An exposed strand lying beside a helix poses a mixed chemical problem for a binder. The strand offers backbone groups for hydrogen bonding, while the helix sets small nonpolar side chains among charged ones, so a partner must cover the former without stranding the latter away from water. Here that surface belongs to an FMN-dependent NADH:quinone oxidoreductase from Pseudomonadota.

Target sequence: MPNLLVLQNSANLETSVSRRLVATFVEAYVKRHPDAEIVHRDLARNPLPHLSPSLAAALLPGQGAATPDLGSADILTEELEAADIIVIGAPFYNFTIPSTLKAWLDHVVRVGRTFAYVDGAPRGLLPPGKKVIAFVASGGAYGDGPASAMDFATPYLRFIFGFMGVTDIEIVRAEWQAVPERGASSAQAATERARNLAAQIGTAIPPYQQPDGSIPRRSGLAASL

Starting minibinder, 63 residues: PTFEEFLRSLPDYPIVTVRKVGEDEDGPIYEVDLKDEDTVVKLSLEMSLDQLSRVLRSLGGIN

In silico complex, binder last:
């Protein structure tokens, strides 16, 4: 069953482009996947705490789980582990991701849970097959050219999810939001991309079929010997 | 509560989980969990796709 984890981060509660893009994707996705489970967190309305000394200590290996609550790092990590698709509204604040999204990352990037050291090198622990879709709205344009040197959001998102083992990462930009005509054109393109992504997921090419129409699919132990 | 009252309550919950759990003669049935620090409210709701879409928009602050 495909599960969505939806994270909203825009401090603009009424006219946010990133909130609208997330909604567009999720609505289109559930039309095609009516059995999908959706877990929704509005991190702008209900922010997670910044790391404290006690929380940082609780995240270390061998410390045991913190007492469960809605902001508990174990609950947040379980939501991430269970999700097939992580859908993120990530407005571009001060050249990077929102502080509310960074706080979520601080709770879920955990040695022994989402990454480990193997032979002295980090290895992501999240199950294979996860996808991240991040909708990044910005007042200017930082997706290419010399201005891309000022984008500390999208390289970080690719790095930190890759660090946990998620390499299927789609960044959808809505640029020029401070420039009316360019902004409208960019937002429309991002909206169409959101719909196209929702339509494409779950339509993966079937495993190779032999010319006679048989499918050499194997699953479980029955196929291994 | 009415569907409109339900929609108005959604933004107040830090975590909302929505999943389809069945279908009866009147349509699809969803389980909606509304969670805050001390409370878990579990609702079983019959919702059309249009009503589900309104729920998803309300969660995101979109109308």
């Amino acid at each position: 069953m495909p599960n969505l984890l939806v994270l909203q981060n825009s401090a603009n509660l009424e006219t946010s482009v990133s909130r609208r893009l997330v909604a567009t994707f999720v609505e289109a996705y559930v039309k095609r996947h009516p059995d999908a489970e959706i877990v929704h967190r509005d991190l702008a309305r209900n922010p997670l705490p910044h790391l404290s000394p006690s929380l940082a200590a609780a995240l270390l290996p061998g410390q045991g789980a913190a007492t469960p609550d809605l902001g508990s790092a174990d609950i947040l990590t379980e939501e991430l582990e269970a999700a097939d698709i992580i859908v993120i509204g990530a407005p571009f604040y001060n050249f990077t991701i929102p502080s509310t999204l960074k706080a979520w990352l601080d709770h879920v990037v955990r040695v022994g849970r989402t990454f480990a050291y193997v032979d002295g090198a980090p290895r992501g622990l999240l199950p294979p097959g996860k996808k991240v879709i991040a909708f990044v709205a910005s007042g200017g344009a930082y997706g290419d050219g010399p201005a891309s040197a000022m984008d500390f959001a999208t390289p970080y998102l690719r790095f930190i999810f890759g660090f946990m083992g998620v390499t299927d990462i789609e960044i959808v930009r809505a640029e020029w939001q401070a420039v009316p005509e360019r902004g409208a054109s960019s937002a429309q393109a991002a909206t169409e991309r959101a719909r196209n992504l929702a339509a494409q997921i779950g339509t993966a090419i079937p495993p190779y079929q032999q010319p006679d129409g048989s499918i050499p699919r194997r699953s479980g132990l029955a196929a291994s010997l | 509560p009415t569907f409109e009252e339900f929609l108005r309550s959604l933004p107040d919950y830090p975590i909302v989980t929505v999943r389809k759990v069945g279908e009866d003669e009147d349509g699809p049935i969803y389980e909606v969990d509304l969670k805050d620090e001390d409370t878990v409210v579990k609702l079983s709701l019959e919702m059309s796709l249009d009503q589900l879409s309104r729920v998803l928009r309300s969660l995101g602050g979109i109308n």

All structures and effects described here come from computation, and none has been measured experimentally.

At the start, the binder's first strand pairs with the target's, Val16 and Val18 making backbone hydrogen bonds to target His40 and Ile38. The binder's second helix lies against target Val26, Glu27 and Val30. Each variant is built on and compared with the best design so far, called the parent.

I62V shortens a residue in the binder's tail that rests on target Arg19 and Arg20. Predicted binding is unchanged, and the parent stays. Valine reaches both arginines too, so the extra carbon of isoleucine seems to add little.

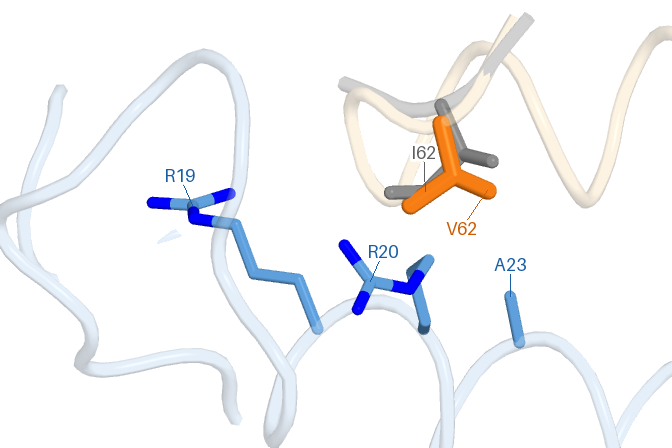
I62V beside target Arg19, Arg20 and Ala23, with the old side chain gray, the new one orange and target residues blue. These views use one predicted model apiece and draw its polar contacts as dashes; only those that persist from model to model count as bonds in the text.

L49E puts an acid on the binder's second helix, where leucine has no steady contact with the target. Computed binding goes up, and this variant becomes the parent. Glu49 only grazes target Lys31, and binder Leu52 loses its contact with target Val30. Trading a nonpolar group for a negative charge near a lysine may help, though so light a touch is thin evidence.

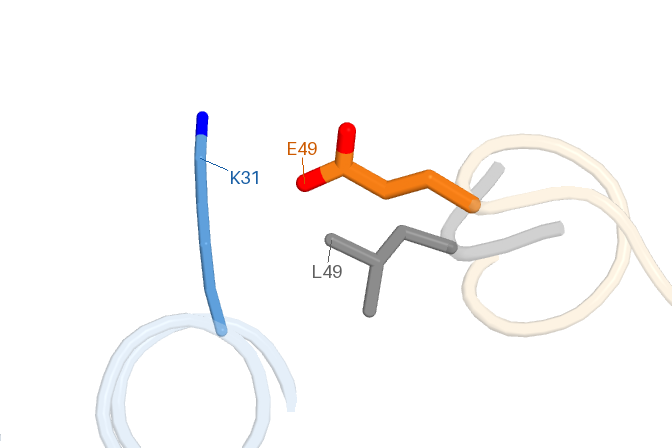
L49E with target Lys31.

I62L rearranges the branching of the tail residue lying on target Arg19 and Arg20. The variant is level with the parent by the score and is set aside. Leucine keeps both contacts, suggesting that exact shape matters little here.

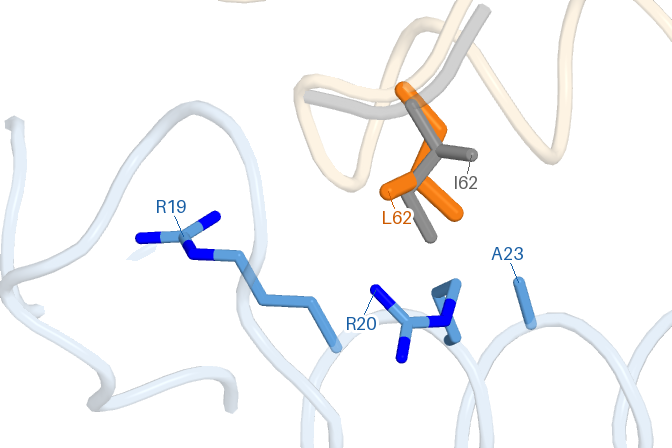
I62L with target Arg19, Arg20 and Ala23.

K20R exchanges one base for another on the binder's first strand, where lysine brushes target Pro34. Predicted binding holds steady, so lysine stays. Arginine sits more fully on the proline and binder Glu49 settles against target Lys31, apparently without net benefit.

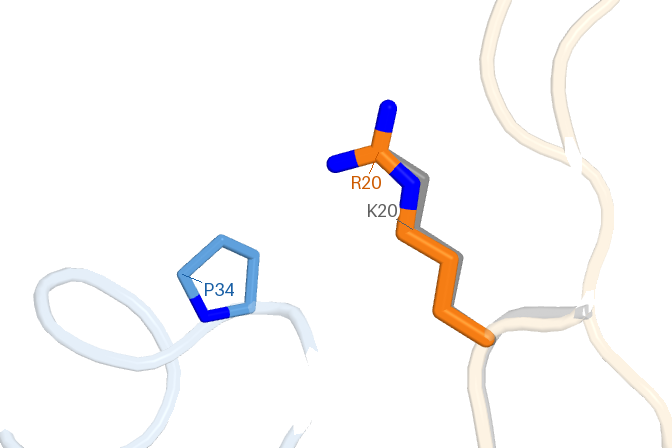
K20R with target Pro34.

D12N+Y30F removes a charge from the binder's first helix and a hydroxyl from its second strand. Asp12 skims target Arg45 and Asn46, while Tyr30 has no steady partner. Computed binding hardly moves, and neither substitution is kept. Asn12 skims only Asn46 and Phe30 makes no lasting contact, as fits peripheral positions.

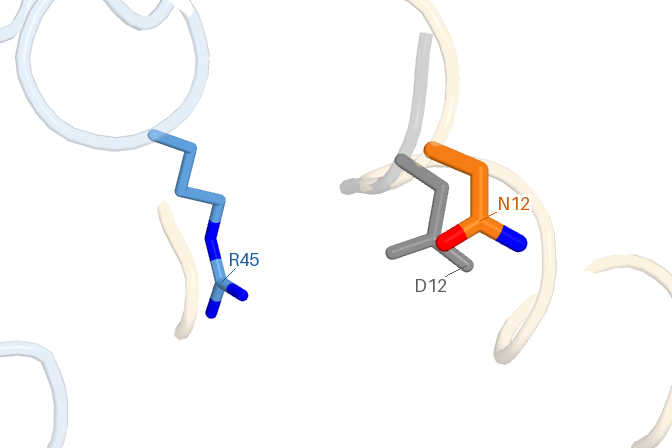
D12N with target Arg45.

E49D+L56K alters the second helix twice, shortening the acid near target Lys31 and placing a base where leucine packs against target Val26, Glu27 and Val30. This variant is expected to be a much weaker binder and is dropped. It has no reliably modelled pose. Burying a charge against the valines is a likely cause, although Asp49 may contribute.

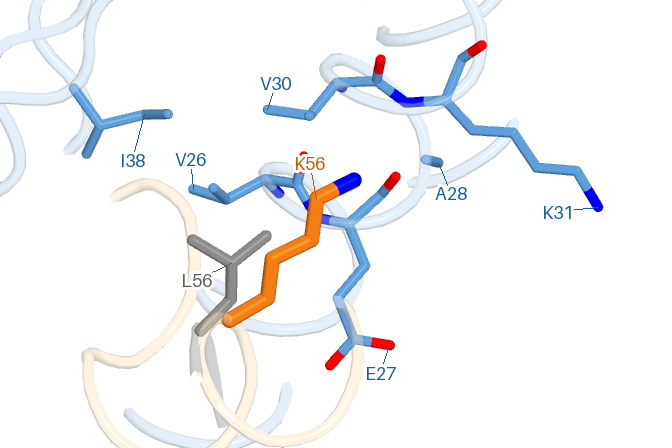
L56K laid onto the parent's pose, with target Val26, Glu27, Val30, Lys31 and Ile38.

L56E+L59Y gives that same leucine position an acid and enlarges Leu59, which lies on target His40 and hydrogen bonds to it through the backbone. Predicted binding is sharply reduced, and the parent stands. Again the model cannot place the binder with confidence. Both variants with a charge at position 56 fare badly, suggesting a need for a nonpolar group, but each carries a second substitution.

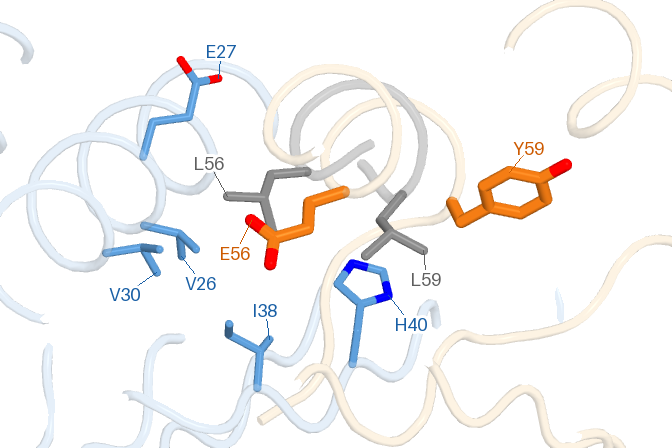
L56E+L59Y laid onto the parent's pose, with target Val26, Glu27, Val30, Ile38 and His40.

V16I+L56F enlarges two nonpolar residues: Val16, paired with target His40, and Leu56, on target Val26, Glu27 and Val30. The variant is inferior by the score and is not kept. Ile16 preserves the strand pairing, and Phe56 touches target Val26, Val30 and Ile38. Binder Ser53 gains packing on target Glu27, but Leu59 loses its hydrogen bond to target His40. The added bulk may shift the helix, though the cost cannot be assigned to either substitution.

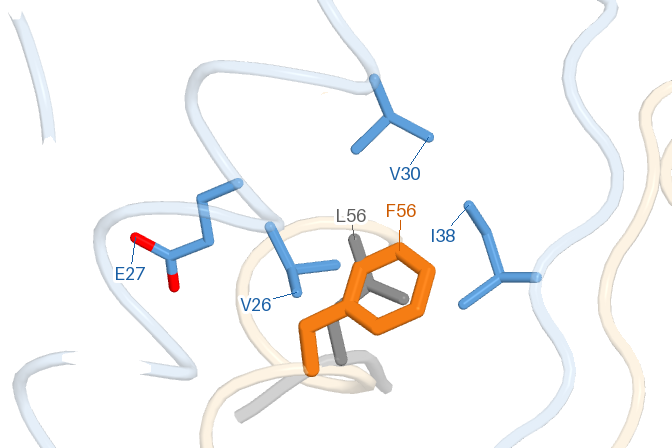
L56F with target Val26, Glu27, Val30 and Ile38.

P11Y+R19T replaces a first-helix proline that rests on target Arg45 and a first-strand arginine that lies against target Glu37. Computed binding goes down steeply, so both are discarded. Tyr11 still meets Arg45, and Thr19 even adds a hydrogen bond to Glu37, so the contacts do not explain the drop. Losing a positive charge beside an acid, or the rigidity of proline, could be responsible.

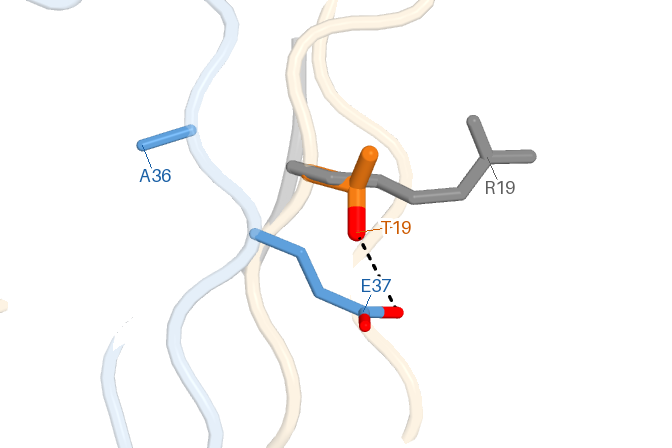
R19T with target Ala36 and Glu37.

T39N+L56F changes a loop threonine with no steady target contact, together with the leucine covering target Val26, Glu27 and Val30. Predicted binding is greatly improved, making this the new parent. Asn39 reaches target Ile75, and Phe56 bridges the target's helix and strand at Val26 and Ile38. Binder Lys20 gains a salt bridge to target Asp35, and Thr17 moves from target Glu37 to Val39. Binder Arg57 loses its packing on target Glu27, and Leu59 its hydrogen bond to target His40.

The interface appears to have settled into a different fit. Because L56F also occurs in an inferior variant, its value probably depends on what accompanies it, and the credit belongs to the pair.

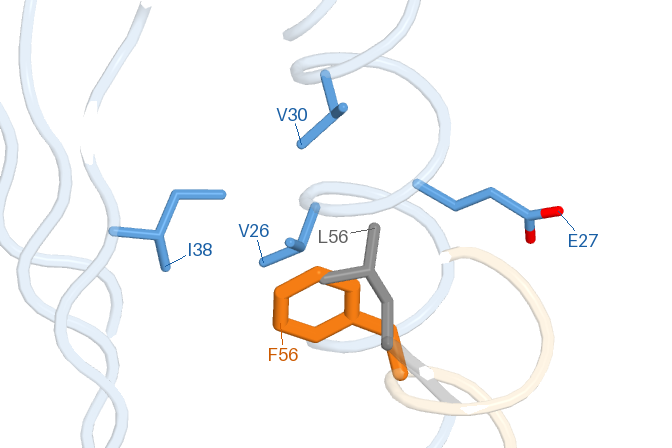
L56F with target Val26, Glu27, Val30 and Ile38.

K20R is tried again, now that the lysine lies on target Pro34 and Asp35 and forms a salt bridge with the latter. The score does not separate variant from parent, and lysine remains. Arginine reproduces these contacts, so either base seems to serve.

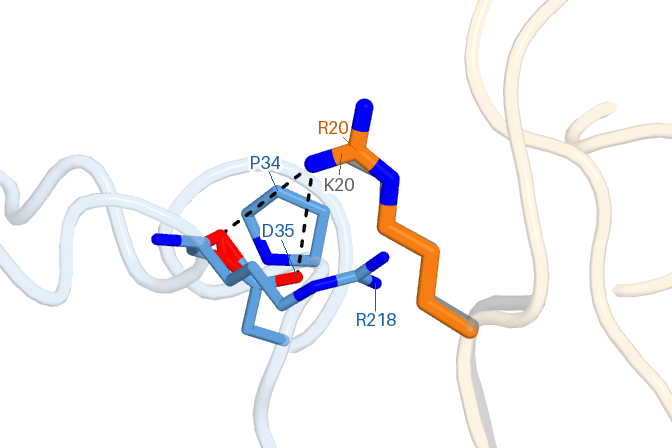
K20R with target Pro34, Asp35 and Arg218.

V16I+G60A adds a carbon to the strand residue paired with target His40, and another to a second-helix glycine that only grazes target Gln8, Arg19, Arg20 and Ala23. The result is expected to be a stronger binder and takes over as parent. Ile16 keeps the backbone pairing, Ala60 packs against target Arg19, and binder Pro11 gains a backbone hydrogen bond to target Asn46. Alanine may fill a small gap and steady the helix, since it favors helices more than glycine does, but neither substitution is tested alone.

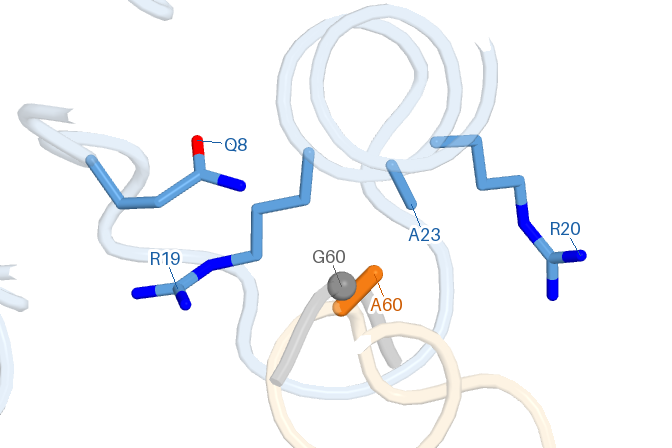
G60A with target Gln8, Arg19, Arg20 and Ala23.

E37I makes a binder loop residue nonpolar, replacing a glutamate that has only a faint contact with target Ile75. Predicted binding falls a long way, and the glutamate is retained. No dependable pose emerges. The faint contact cannot account for this; perhaps a branched, nonpolar residue disturbs the loop that also carries binder Asn39.

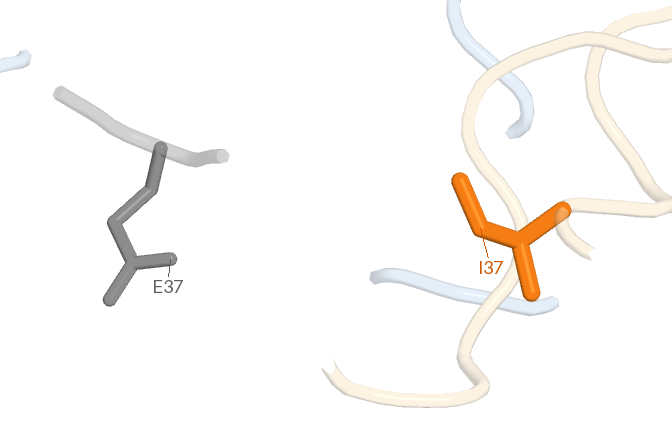
E37I laid onto the parent's pose, with no target residue near enough to draw.

I62E introduces an acid in the tail, where isoleucine now rests on target Arg20 alone. Computed binding stays about the same, as does the parent. Glutamate lies against the arginine without forming a salt bridge, a reminder that neighboring opposite charges need not pay off, especially where water can probably reach them.

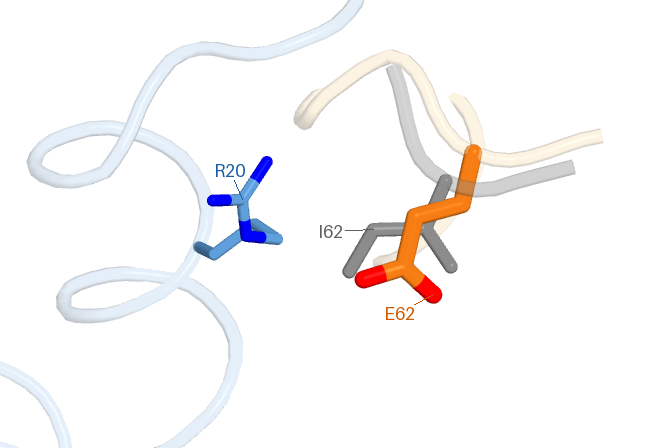
I62E with target Arg20.

P28Y+E31Q modifies the binder's second strand, where Pro28 touches target Pro34 and Glu31 has no regular partner. The variant is expected to bind about as well as the parent and is not adopted. Tyr28 keeps the proline contact, and Gln31 also lacks a partner. Binder Phe56 gains contacts with target Glu27 and Val30, while Lys20 loses its packing on target Asp35, changes that may offset each other.

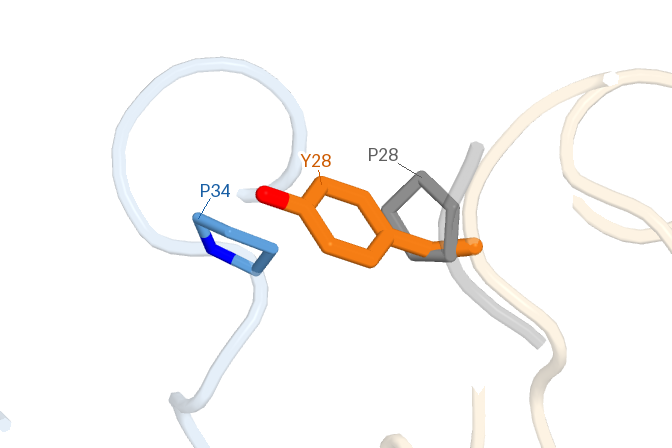
P28Y with target Pro34.

E37I+I62D combines replacement of the loop glutamate near target Ile75 with a short acid in place of the isoleucine on target Arg20. The variant is far inferior by the score and is dropped. Its placement on the target is uncertain. E37I alone produces this outcome, so little can be learned about Asp62.

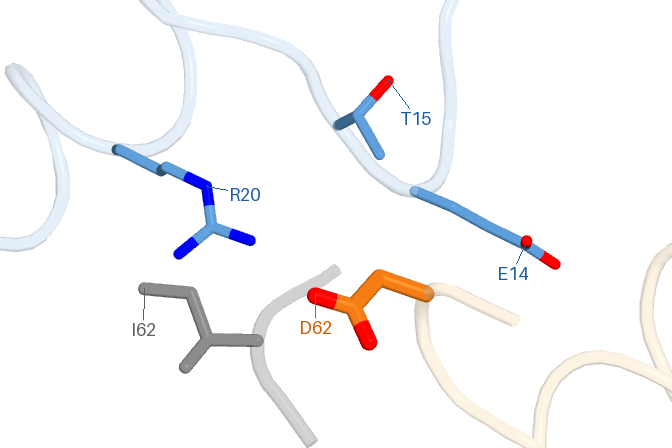
I62D laid onto the parent's pose, with target Glu14, Thr15 and Arg20.

Y13L+S53T swaps a loop tyrosine that brushes target Asn46 and a second-helix serine that lies on target Glu27. Predicted binding is essentially unchanged, and the parent is kept. Both new residues make the old contacts, while binder Thr17 loses touch with target Val39. These positions seem to tolerate the exchanges.

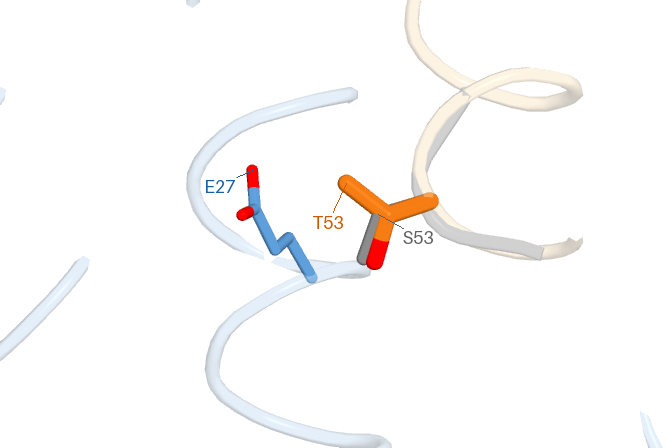
S53T with target Glu27.

The best design overall carries V16I+T39N+L49E+L56F+G60A. It is expected to be a much stronger binder than the starting design, and its interface is modelled with confidence.

Final sequence: PTFEEFLRSLPDYPIITVRKVGEDEDGPIYEVDLKDEDNVVKLSLEMSEDQLSRVFRSLAGIN

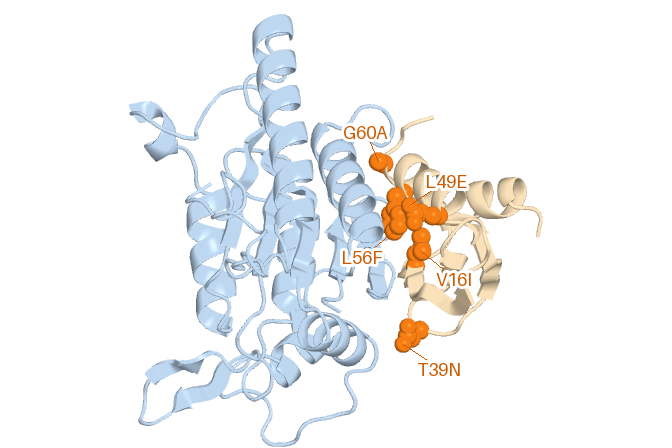
The final complex, with the target pale blue, the binder pale orange and side chains that differ from the start as orange spheres.

For this target, the predictions favor a binder strand whose positions 16 and 18 pair through the backbone with target His40 and Ile38, using branched nonpolar residues. Beside it, they favor a helix with a nonpolar group at 56 over target Val26 and Ile38. Phenylalanine does well there when accompanied by Asn39, which reaches target Ile75. Alanine at 60, against target Arg19, is favored together with Ile16. Around this core, the preferred binder has lysine or arginine at 20 for target Asp35 and glutamate at 49, while its Ser53 and Arg57 meet target Glu27.

The predictions argue against a charge at binder position 56 and against replacing binder Pro11 and Arg19 together, though these warnings rest on paired substitutions. Isoleucine in place of binder Glu37 is disfavored even on its own. Position 62 is permissive, with isoleucine, valine, leucine and glutamate giving similar computed binding.